User: The target is Lon protease from Pseudomonadota, possibly just one domain of it.

Target sequence: MNAERSERIEIPALPLRDVVVYPHMVIPLFVGREKSIRCLEAAMDQDKKVLMVAQKDATMDEPGVNDLFSVGTVASILQMLKLPDGTVKVLVEGIQRARITTLADNGEHFSAQAEYLASTSIDEQEQEVMIRTAVNQFDGYIKLNKKIRRKS

Starting minibinder sequence: QRRRRRRIRKLIVKIFEIFFEAEEEEKEPGEDVRAAFAKLGASPTDIKDAARELLEGVKIAEKSQPKEHRPSFADERRFLRRLLRILQ

Modelled complex:
């Protein structure tokens, strides 16, 4: 079926606390939140594609639609392994950056309408710098939030 | 080139699965590694490249995580380093 807007997609969206996945990057993830596990299962039932998007606040256990960044990465689920304690180790490979145009919570998991961003030839060095910058940004943010206790 | 990328991707997935099997049995992965190489039928160079790529992903995943929510990737790192030593 050839849609007239082949660059647009509808895809399960997975919030990540503190890791940013970039195209061509193979990375293992450890997923414990039930909503996130359902997201991965929905993707496995379709085309094994999931939109990975970072949370603005990595310490938030139940992010809402406004708590996610607006650009993420479409990734393929290469393998999904459920552990005895119910958590999941999943291996993903980043495919292409995408901008979220609509993010919805359907009660089971997030679902996004997104547009692929142009996959231009980017110097690998520039890409590596962007990854390191994002990681350092999240690391600094997380250290600040360590002083805030949720339960007390 | 594209053929090699597909071979490397498949090897990365298999190495990931072999680790999971070894972890479930709570055994050192040394014996299973040799058997897995025989089953893979891939060149030692390709297996080495796949292991290095997965190890790099593990390192990135660990450094991206807050300590209080840190995933348990230490065993994966140890397994991959041992695999790379055996392949030298």
């Amino acid at each position: 079926m050839n849609a007239e807007r082949s660059e647009r997609i509808e895809i399960p969206a997975l919030p990540l606390r503190d890791v940013v996945v970039y195209p061509h990057m193979v990375i293992p993830l450890f997923v414990g939140r039930e909503k996130s596990i359902r997201c991965l299962e929905a993707a496995m039932d379709q085309d094994k594609k999931v939109l990975m998007v970072a949370q603005k606040d990595a310490t938030m256990d139940e992010p809402g639609v406004n708590d996610l960044f607006s650009v993420g990465t479409v990734a393929s689920i290469l393998q999904m392994l459920k552990l005895p304690d119910g958590t999941v180790k999943v291996l993903v490979e980043g495919i292409q950056r995408a901008r979220i145009t609509t993010l919805a919570d359907n009660g089971e998991h997030f679902s996004a309408q997104a547009e692929y961003l142009a996959s231009t030839s980017i110097d690998e060095q520039e890409q590596e710098v962007m990854i390191r910058t994002a990681v350092n940004q999240f690391d600094g943010y997380i250290k600040l939030n360590k002083k805030i206790r949720r339960k007390s | 080139q594209r053929r090699r990328r597909r071979r490397i991707r498949k090897l990365i997935v298999k190495i990931f699965e072999i680790f999971f099997e070894a972890e479930e049995e709570e055994k050192e992965p040394g014996e299973d590694v040799r058997a897995a190489f025989a089953k893979l039928g891939a060149s030692p160079t390709d297996i080495k490249d796949a292991a290095r790529e997965l190890l790099e992903g593990v390192k990135i995943a660990e450094k991206s995580q807050p300590k209080e929510h840190r995933p348990s990737f230490a065993d994966e790192r140890r397994f991959l380093r041992r695999l790379l030593r055996i392949l030298q």

All structures and effects discussed here come from computer predictions of the binding interface, not from measurements.

The first mutant of the binder is Glu53→Val + Leu54→Gln + Ala61→Gln. Glu53 grazes the target's His24 and Val26, Leu54 grazes its Pro28 and Leu91, and Ala61 rests on its Ile27. What happens?

Model: Predicted binding is much weaker, and no reliable pose emerges. Two polar glutamines may suit this largely hydrophobic surface poorly. The starting design remains the parent sequence.

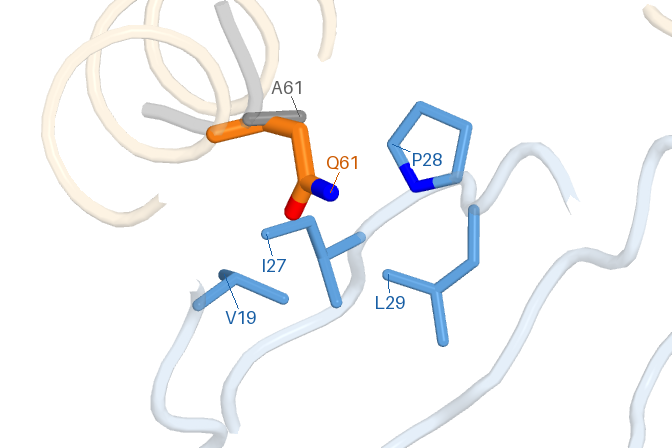
Ala61→Gln overlaid on the parent pose near target Val19, Ile27, Pro28 and Leu29, with the old side chain gray, the new one orange and target residues blue. These views use one predicted model apiece and draw its polar contacts as dashes; the discussion ignores those that don't recur across predictions.

User: What about Leu54→Asp + Phe73→Glu? Besides Leu54's light contacts, this involves Phe73, which lies against target Pro28, Leu29 and Phe30.

Model: The pair is predicted to impair binding severely, leaving the pose uncertain. Burying carboxylates against nonpolar residues is probably costly.

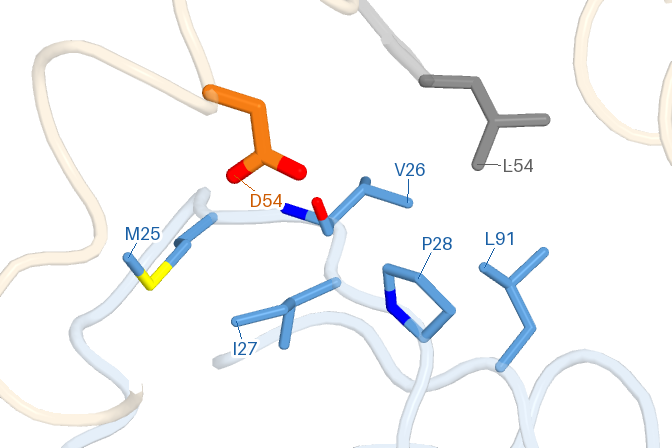
Leu54→Asp overlaid on the parent pose near target Val26, Pro28 and Leu91.

User: And Phe20→Tyr + Ile60→Ser? Phe20 touches target Leu81 and Leu83, while Ile60 touches Met25 and Ile27.

Model: These are expected to reduce affinity sharply, with no dependable placement of the binder. Serine may give up useful hydrophobic contact at 60, though neither change is isolated.

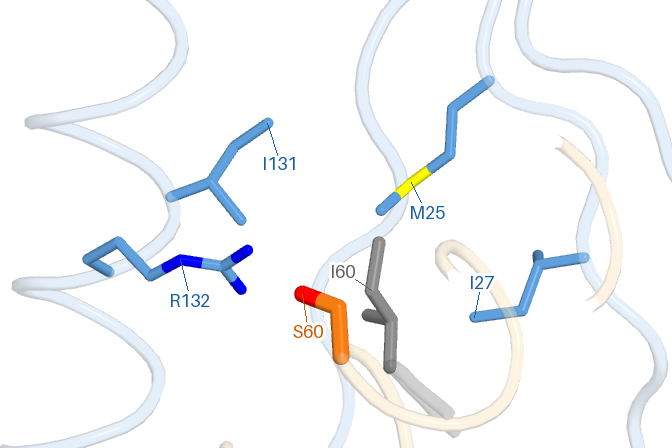
Ile60→Ser overlaid on the parent pose near target Met25 and Ile27.

User: In Phe16→Trp + Glu17→Thr, the original Phe16 nestles among target Gln79, Leu81, Lys89 and Leu91, and Glu17 hydrogen-bonds to Gln79. How does it fare?

Model: It is predicted to be deleterious, and its pose is unreliable. Tryptophan may be too bulky for the site, or threonine too short to reach Gln79.

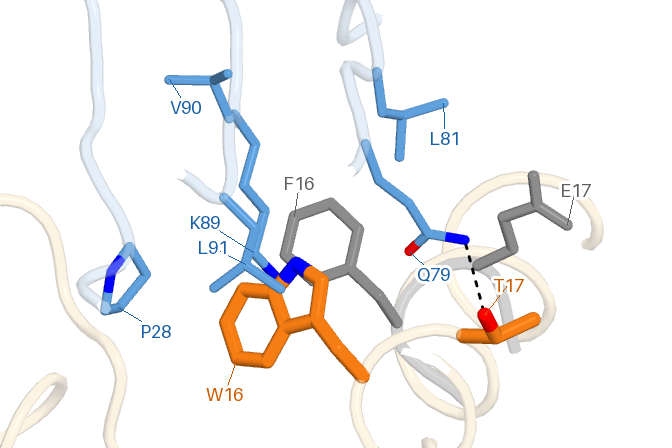
Phe16→Trp + Glu17→Thr near target Gln79, Leu81, Lys89 and Leu91.

User: Arg5 forms a salt bridge with target Glu93, and Ile12 contacts target Val26. What does Arg5→Lys + Ile12→Asp do?

Model: Predicted binding is far weaker, without a trustworthy pose. Lysine keeps the charge, so I suspect the aspartate placed against a valine.

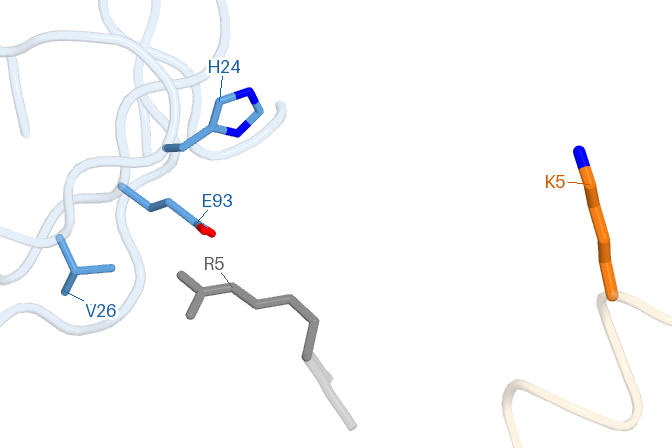
Arg5→Lys overlaid on the parent pose near target His24, Val26 and Glu93.

User: How about Arg9→Tyr + Phe20→Ala? Arg9 lies along target Leu78 and pairs with Glu93; Phe20 covers the target's Leu81 and Leu83.

Model: A large loss of affinity is expected, and the binder finds no clear position. Tyrosine cannot form the salt bridge, which may contribute.

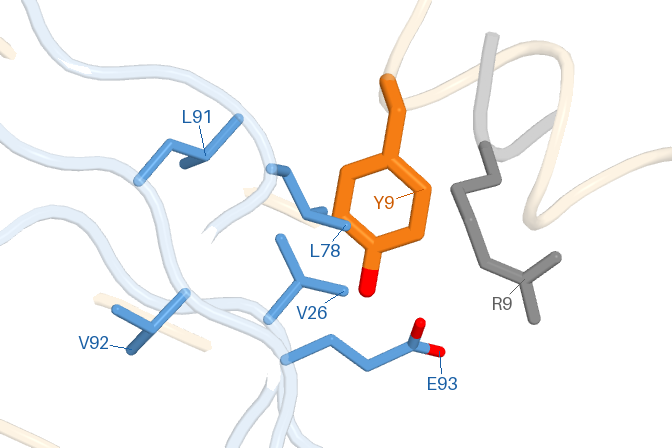
Arg9→Tyr overlaid on the parent pose near target Leu78 and Glu93.

User: Arg9→Gly + Phe16→Ile alters that same salt bridge and the ring beside target Leu81 and Leu91. What is predicted?

Model: It is predicted to be strongly deleterious, with the pose unresolved. Glycine removes the charge and can destabilize a helix, while isoleucine probably fills the ring's space poorly.

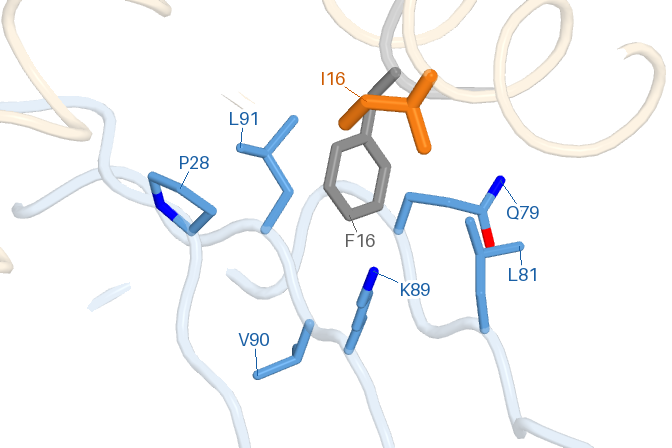
Phe16→Ile overlaid on the parent pose near target Gln79, Leu81, Lys89 and Leu91.

User: What of Ile12→Met + Gly57→Ala? Ile12 meets target Val26, and Gly57 skims Val26, Ile27 and Pro28.

Model: Predicted binding is much weaker, and no convincing pose appears. The binder's third helix may pass too close to the target strand to allow even a methyl group at 57.

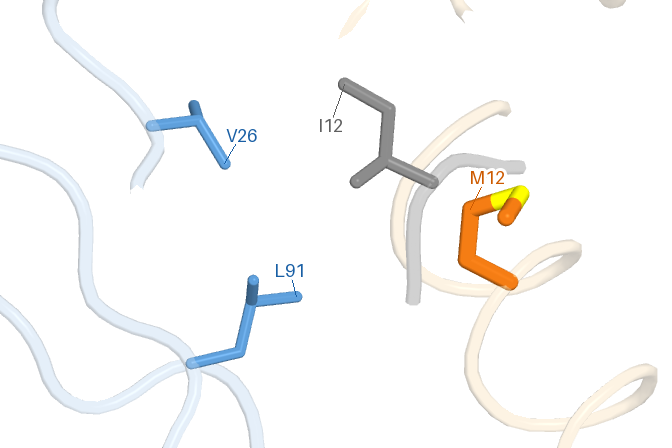
Ile12→Met overlaid on the parent pose near target Val26 and Leu91.

User: And Gly57→Trp + Ser64→Ile? Gly57 borders that strand, and Ser64 touches target Val19.

Model: This is predicted to impair binding greatly, again without a credible pose. Crowding at 57 would fit both this mutant and the previous one.

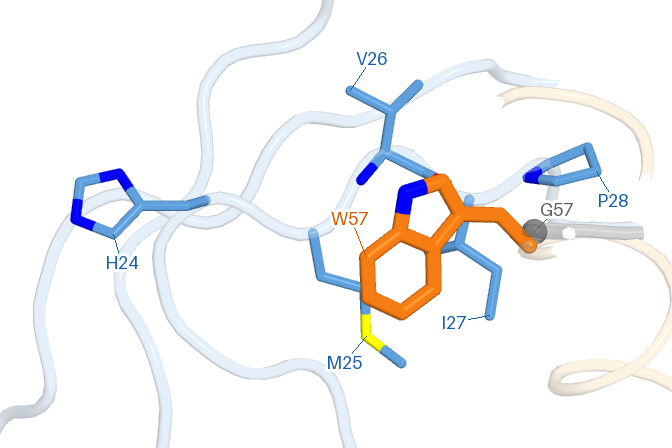
Gly57→Trp overlaid on the parent pose near target Val26, Ile27 and Pro28.

User: Arg5→Lys + Arg9→Ala replaces both arginines that pair with target Glu93. What follows?

Model: Affinity is expected to fall steeply, and the pose is in doubt. Losing the positive charge at 9 is a plausible cause, although Lys5 could contribute.

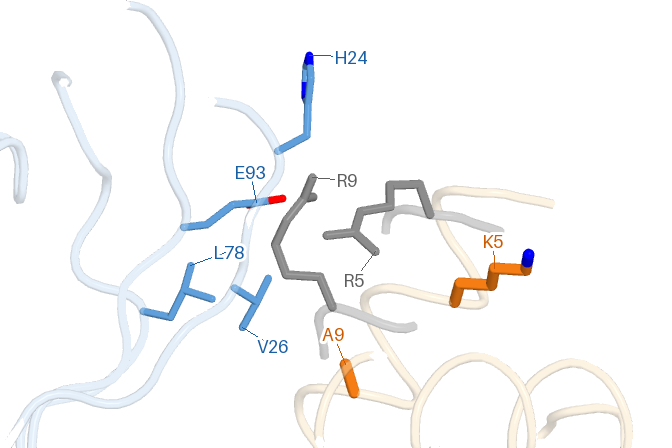
Arg5→Lys + Arg9→Ala overlaid on the parent pose near target Leu78 and Glu93.

User: What about Arg9→Lys + Phe73→Tyr? Arg9 contacts target Leu78 and Glu93, and Phe73 contacts target Pro28, Leu29 and Phe30.

Model: The pair is predicted to improve binding and becomes the parent sequence. Lys9 keeps the Glu93 salt bridge, while Tyr73 stays against Phe30 and hydrogen-bonds to the backbone of Pro28. As the pose shifts, binder Phe16 gains target Val90 and binder Leu54 settles onto Pro28. Adding a hydrogen bond while keeping the ring may help, but the two changes cannot be separated.

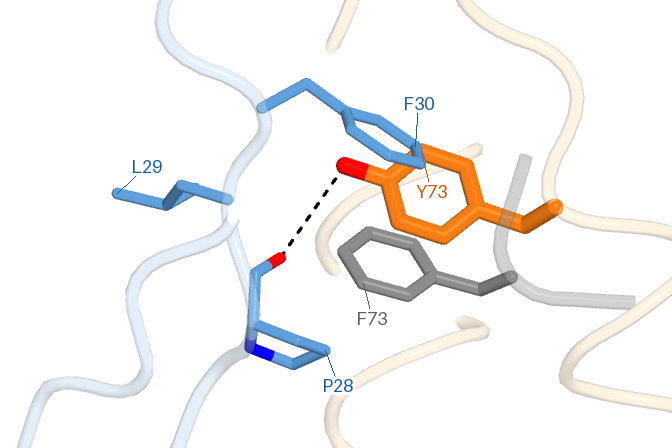
Phe73→Tyr near target Pro28, Leu29 and Phe30.

User: From that parent, what does Phe16→Leu + Gln65→Arg do? Phe16 touches target Gln79, Leu81, Lys89, Val90 and Leu91; Gln65, in a loop, touches target Val19.

Model: Predicted binding is far weaker, with no reliable pose. Leucine is hydrophobic but probably cannot match the ring's broad surface.

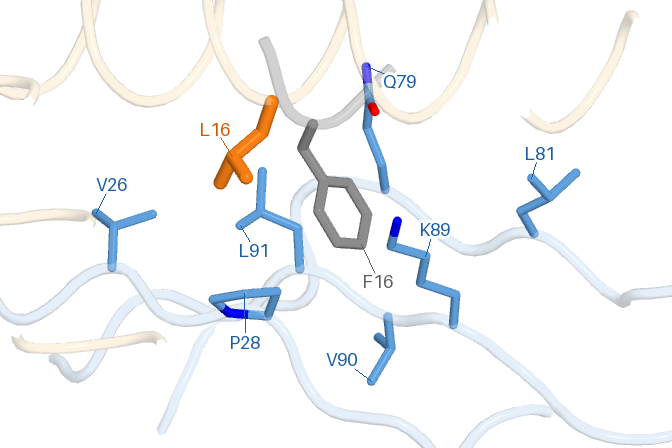
Phe16→Leu near target Leu81, Lys89, Val90 and Leu91.

User: And Glu23→Gln + Gly57→Leu? Glu23 makes a salt bridge with target Lys89, and Gly57 just brushes target Val26, Ile27 and Pro28.

Model: They are predicted to be highly deleterious, and the binder's placement is unclear. Glutamine forfeits the charge pairing, and leucine may crowd the strand.

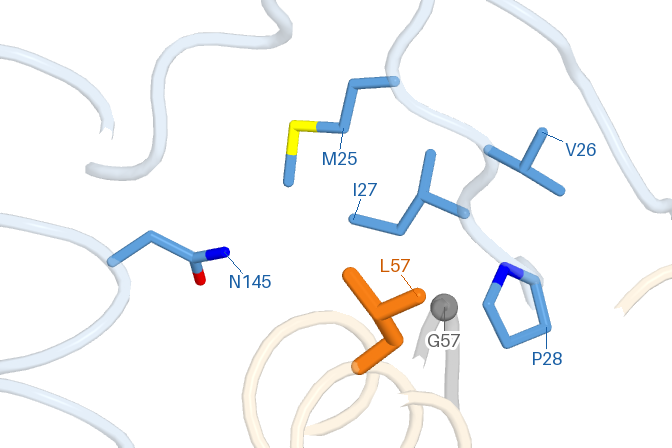
Gly57→Leu near target Val26, Ile27 and Pro28.

User: In Phe16→Leu + Leu54→Ala + Glu76→Arg, Phe16 has its usual target neighbors, Leu54 rests on target Pro28, and Glu76 pairs with target Lys89. What is the effect?

Model: The mutant is expected to reduce affinity greatly. In a shifted pose, Leu16 touches only Pro28 and Leu91, Ala54 has no lasting contact, and Arg76 meets Phe30 but sits near the like-charged Lys89. Despite some new contacts elsewhere, binder Arg5 loses Glu93 and binder Val13 loses Leu78. Reduced packing and charge repulsion probably combine.

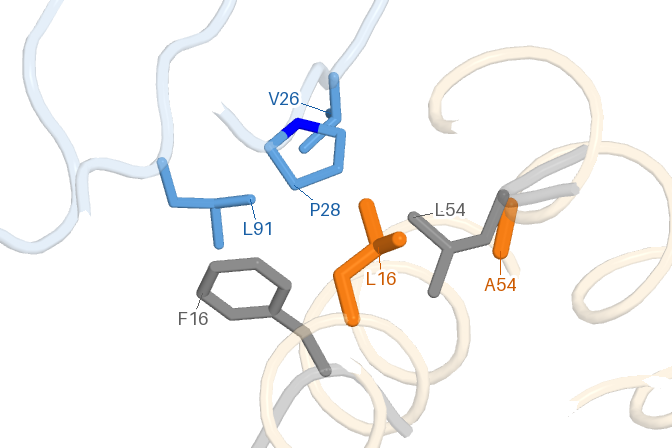
Phe16→Leu + Leu54→Ala near target Val26, Pro28 and Leu91, with the parent overlaid on the new pose.

User: How does Phe16→Trp + Ser64→Ala compare? Phe16 sits in the target patch around Leu81 and Leu91, and Ser64 against target Val19.

Model: It is predicted to impair binding. The pose moves, Trp16 trades Val90 for Pro28, Ala64 adds Asp18, and binder Lys9 reaches Leu78. These contacts do not explain the loss, though both tryptophan mutants suggest that a larger ring fits less well.

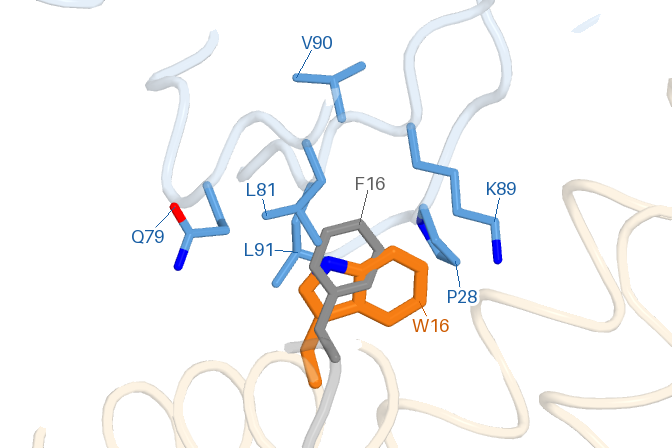
Phe16→Trp near target Pro28, Leu81, Val90 and Leu91.

User: What about Arg5→Asn + Glu53→Ile + Ala61→Met? Arg5 pairs with target Glu93, Glu53 grazes target His24 and Val26, and Ala61 touches target Ile27.

Model: Predicted binding is stronger, making this the parent sequence. Asn5 has no persistent contact, but Ile53 lies against Val26, and Met61 spans Val19, Ile27, Pro28 and Leu29. The pose shifts, with binder His69 replacing Pro71 on target Phe30. Added hydrophobic packing plausibly outweighs the lost salt bridge. The first mutant had valine at 53 but also two new glutamines, so it need not contradict this.

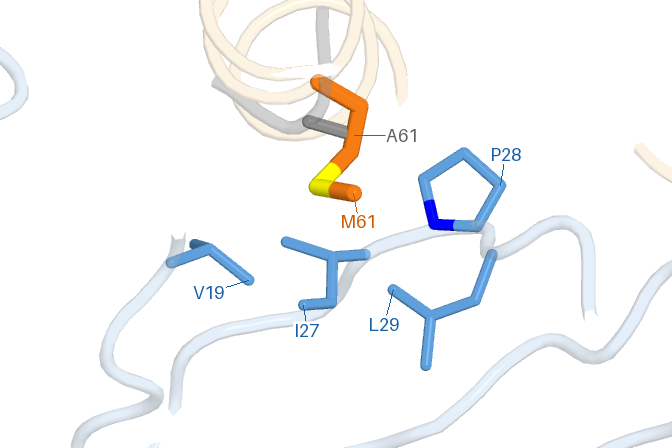
Ala61→Met near target Val19, Ile27, Pro28 and Leu29.

User: Next is Glu17→Asn + Glu56→Arg + Arg81→Tyr. Glu17 hydrogen-bonds to target Gln79, Glu56 touches target Phe138, and binder Arg81 has no regular partner. What happens?

Model: These are expected to reduce affinity. Asn17 keeps the hydrogen bond, while Arg56 and Tyr81 make no stable contact. A shift separates binder Ser64 from Asp18 and binder Ser72 from Phe30, but the responsible change is unclear.

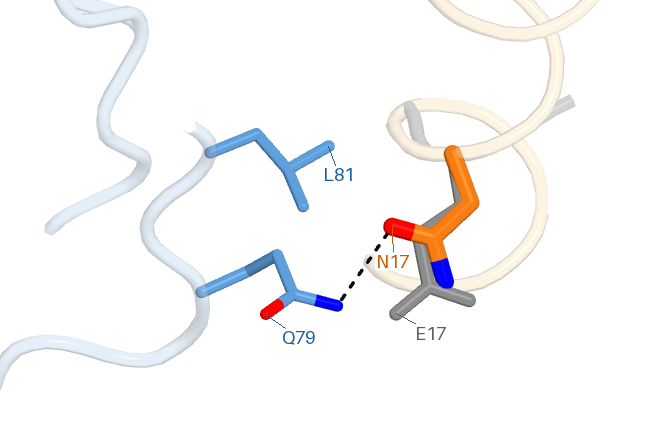
Glu17→Asn near target Gln79 and Leu81.

User: And Phe20→Ser + Glu56→Arg? Phe20 lies on target Leu81 and Leu83, and Glu56 on target Phe138.

Model: This pair is predicted to be beneficial and is carried forward as the parent sequence. Ser20 hydrogen-bonds to Lys89, while Arg56 has no consistent partner. The pose adjusts, and binder Leu54 and Ser64 lose Pro28 and Asp18, respectively. The new bond may help, since alanine cannot make it and tyrosine would hold its hydroxyl elsewhere, but no mutant isolates position 20.

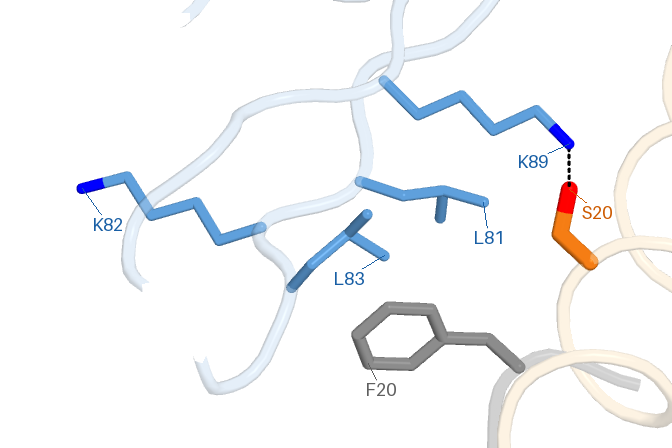
Phe20→Ser near target Leu81, Leu83 and Lys89.

User: What does Gln65→Ser + Pro66→Gly + His69→Phe do? Gln65 lightly contacts target Val19, Pro66 has no fixed partner, and His69 leans on target Phe30.

Model: Predicted binding is weaker. Ser65 hydrogen-bonds to Asp18, Gly66 stays free, and Phe69 moves to target Thr59. The shifted binder gains some packing, but its Ser20 and Glu23 both lose Lys89 and its Val58 loses Pro28, which may account for the decline.

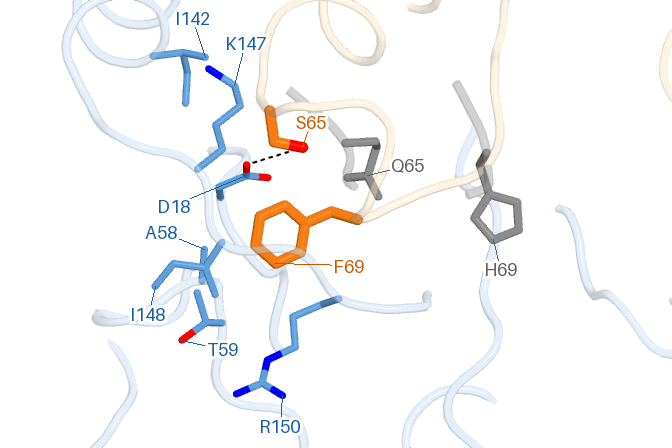
His69→Phe + Gln65→Ser near target Asp18 and Thr59, with the parent overlaid on the new pose.

User: Which design comes out best overall?

Model: It carries Arg5→Asn + Arg9→Lys + Phe20→Ser + Glu53→Ile + Glu56→Arg + Ala61→Met + Phe73→Tyr. Its predicted binding is much stronger than the starting design's, and its interface is modelled with confidence.

Final sequence: QRRRNRRIKKLIVKIFEIFSEAEEEEKEPGEDVRAAFAKLGASPTDIKDAARILLRGVKIMEKSQPKEHRPSYADERRFLRRLLRILQ

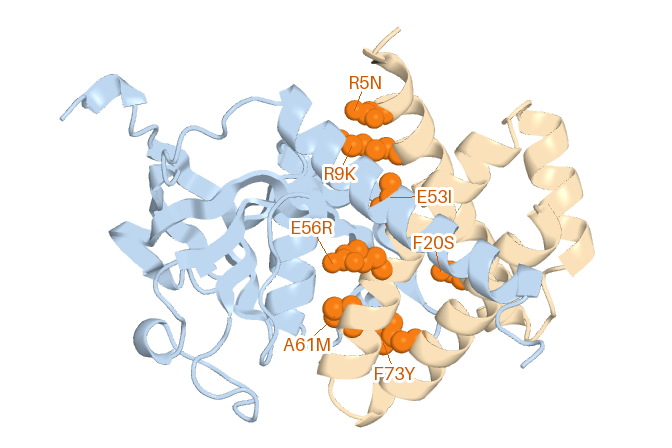
The final complex, with the target pale blue, the binder pale orange and side chains that differ from the start as orange spheres.

User: What does this target want from a binder?

Model: The predictions favor a hydrophobic core flanked by matched polar contacts. Binder Phe16 sits among target Pro28, Gln79, Leu81, Lys89 and Leu91. Nonpolar side chains at binder 53, 58, 60 and 61 cover target Val19 and the stretch from Met25 to Leu29, and Tyr73 both contacts Phe30 and bonds to the Pro28 backbone.

Around that core, they favor a positive charge at binder 9 for target Glu93, a hydrogen-bonding side chain at 17 for Gln79, and Ser20, Glu23 and Glu76 for Lys89.

They disfavor replacing binder Phe16, enlarging Gly57, putting acids at 12, 54 or 73, and placing a positive charge beside target Lys89. Because every mutant combines changes, each of these preferences remains an inference.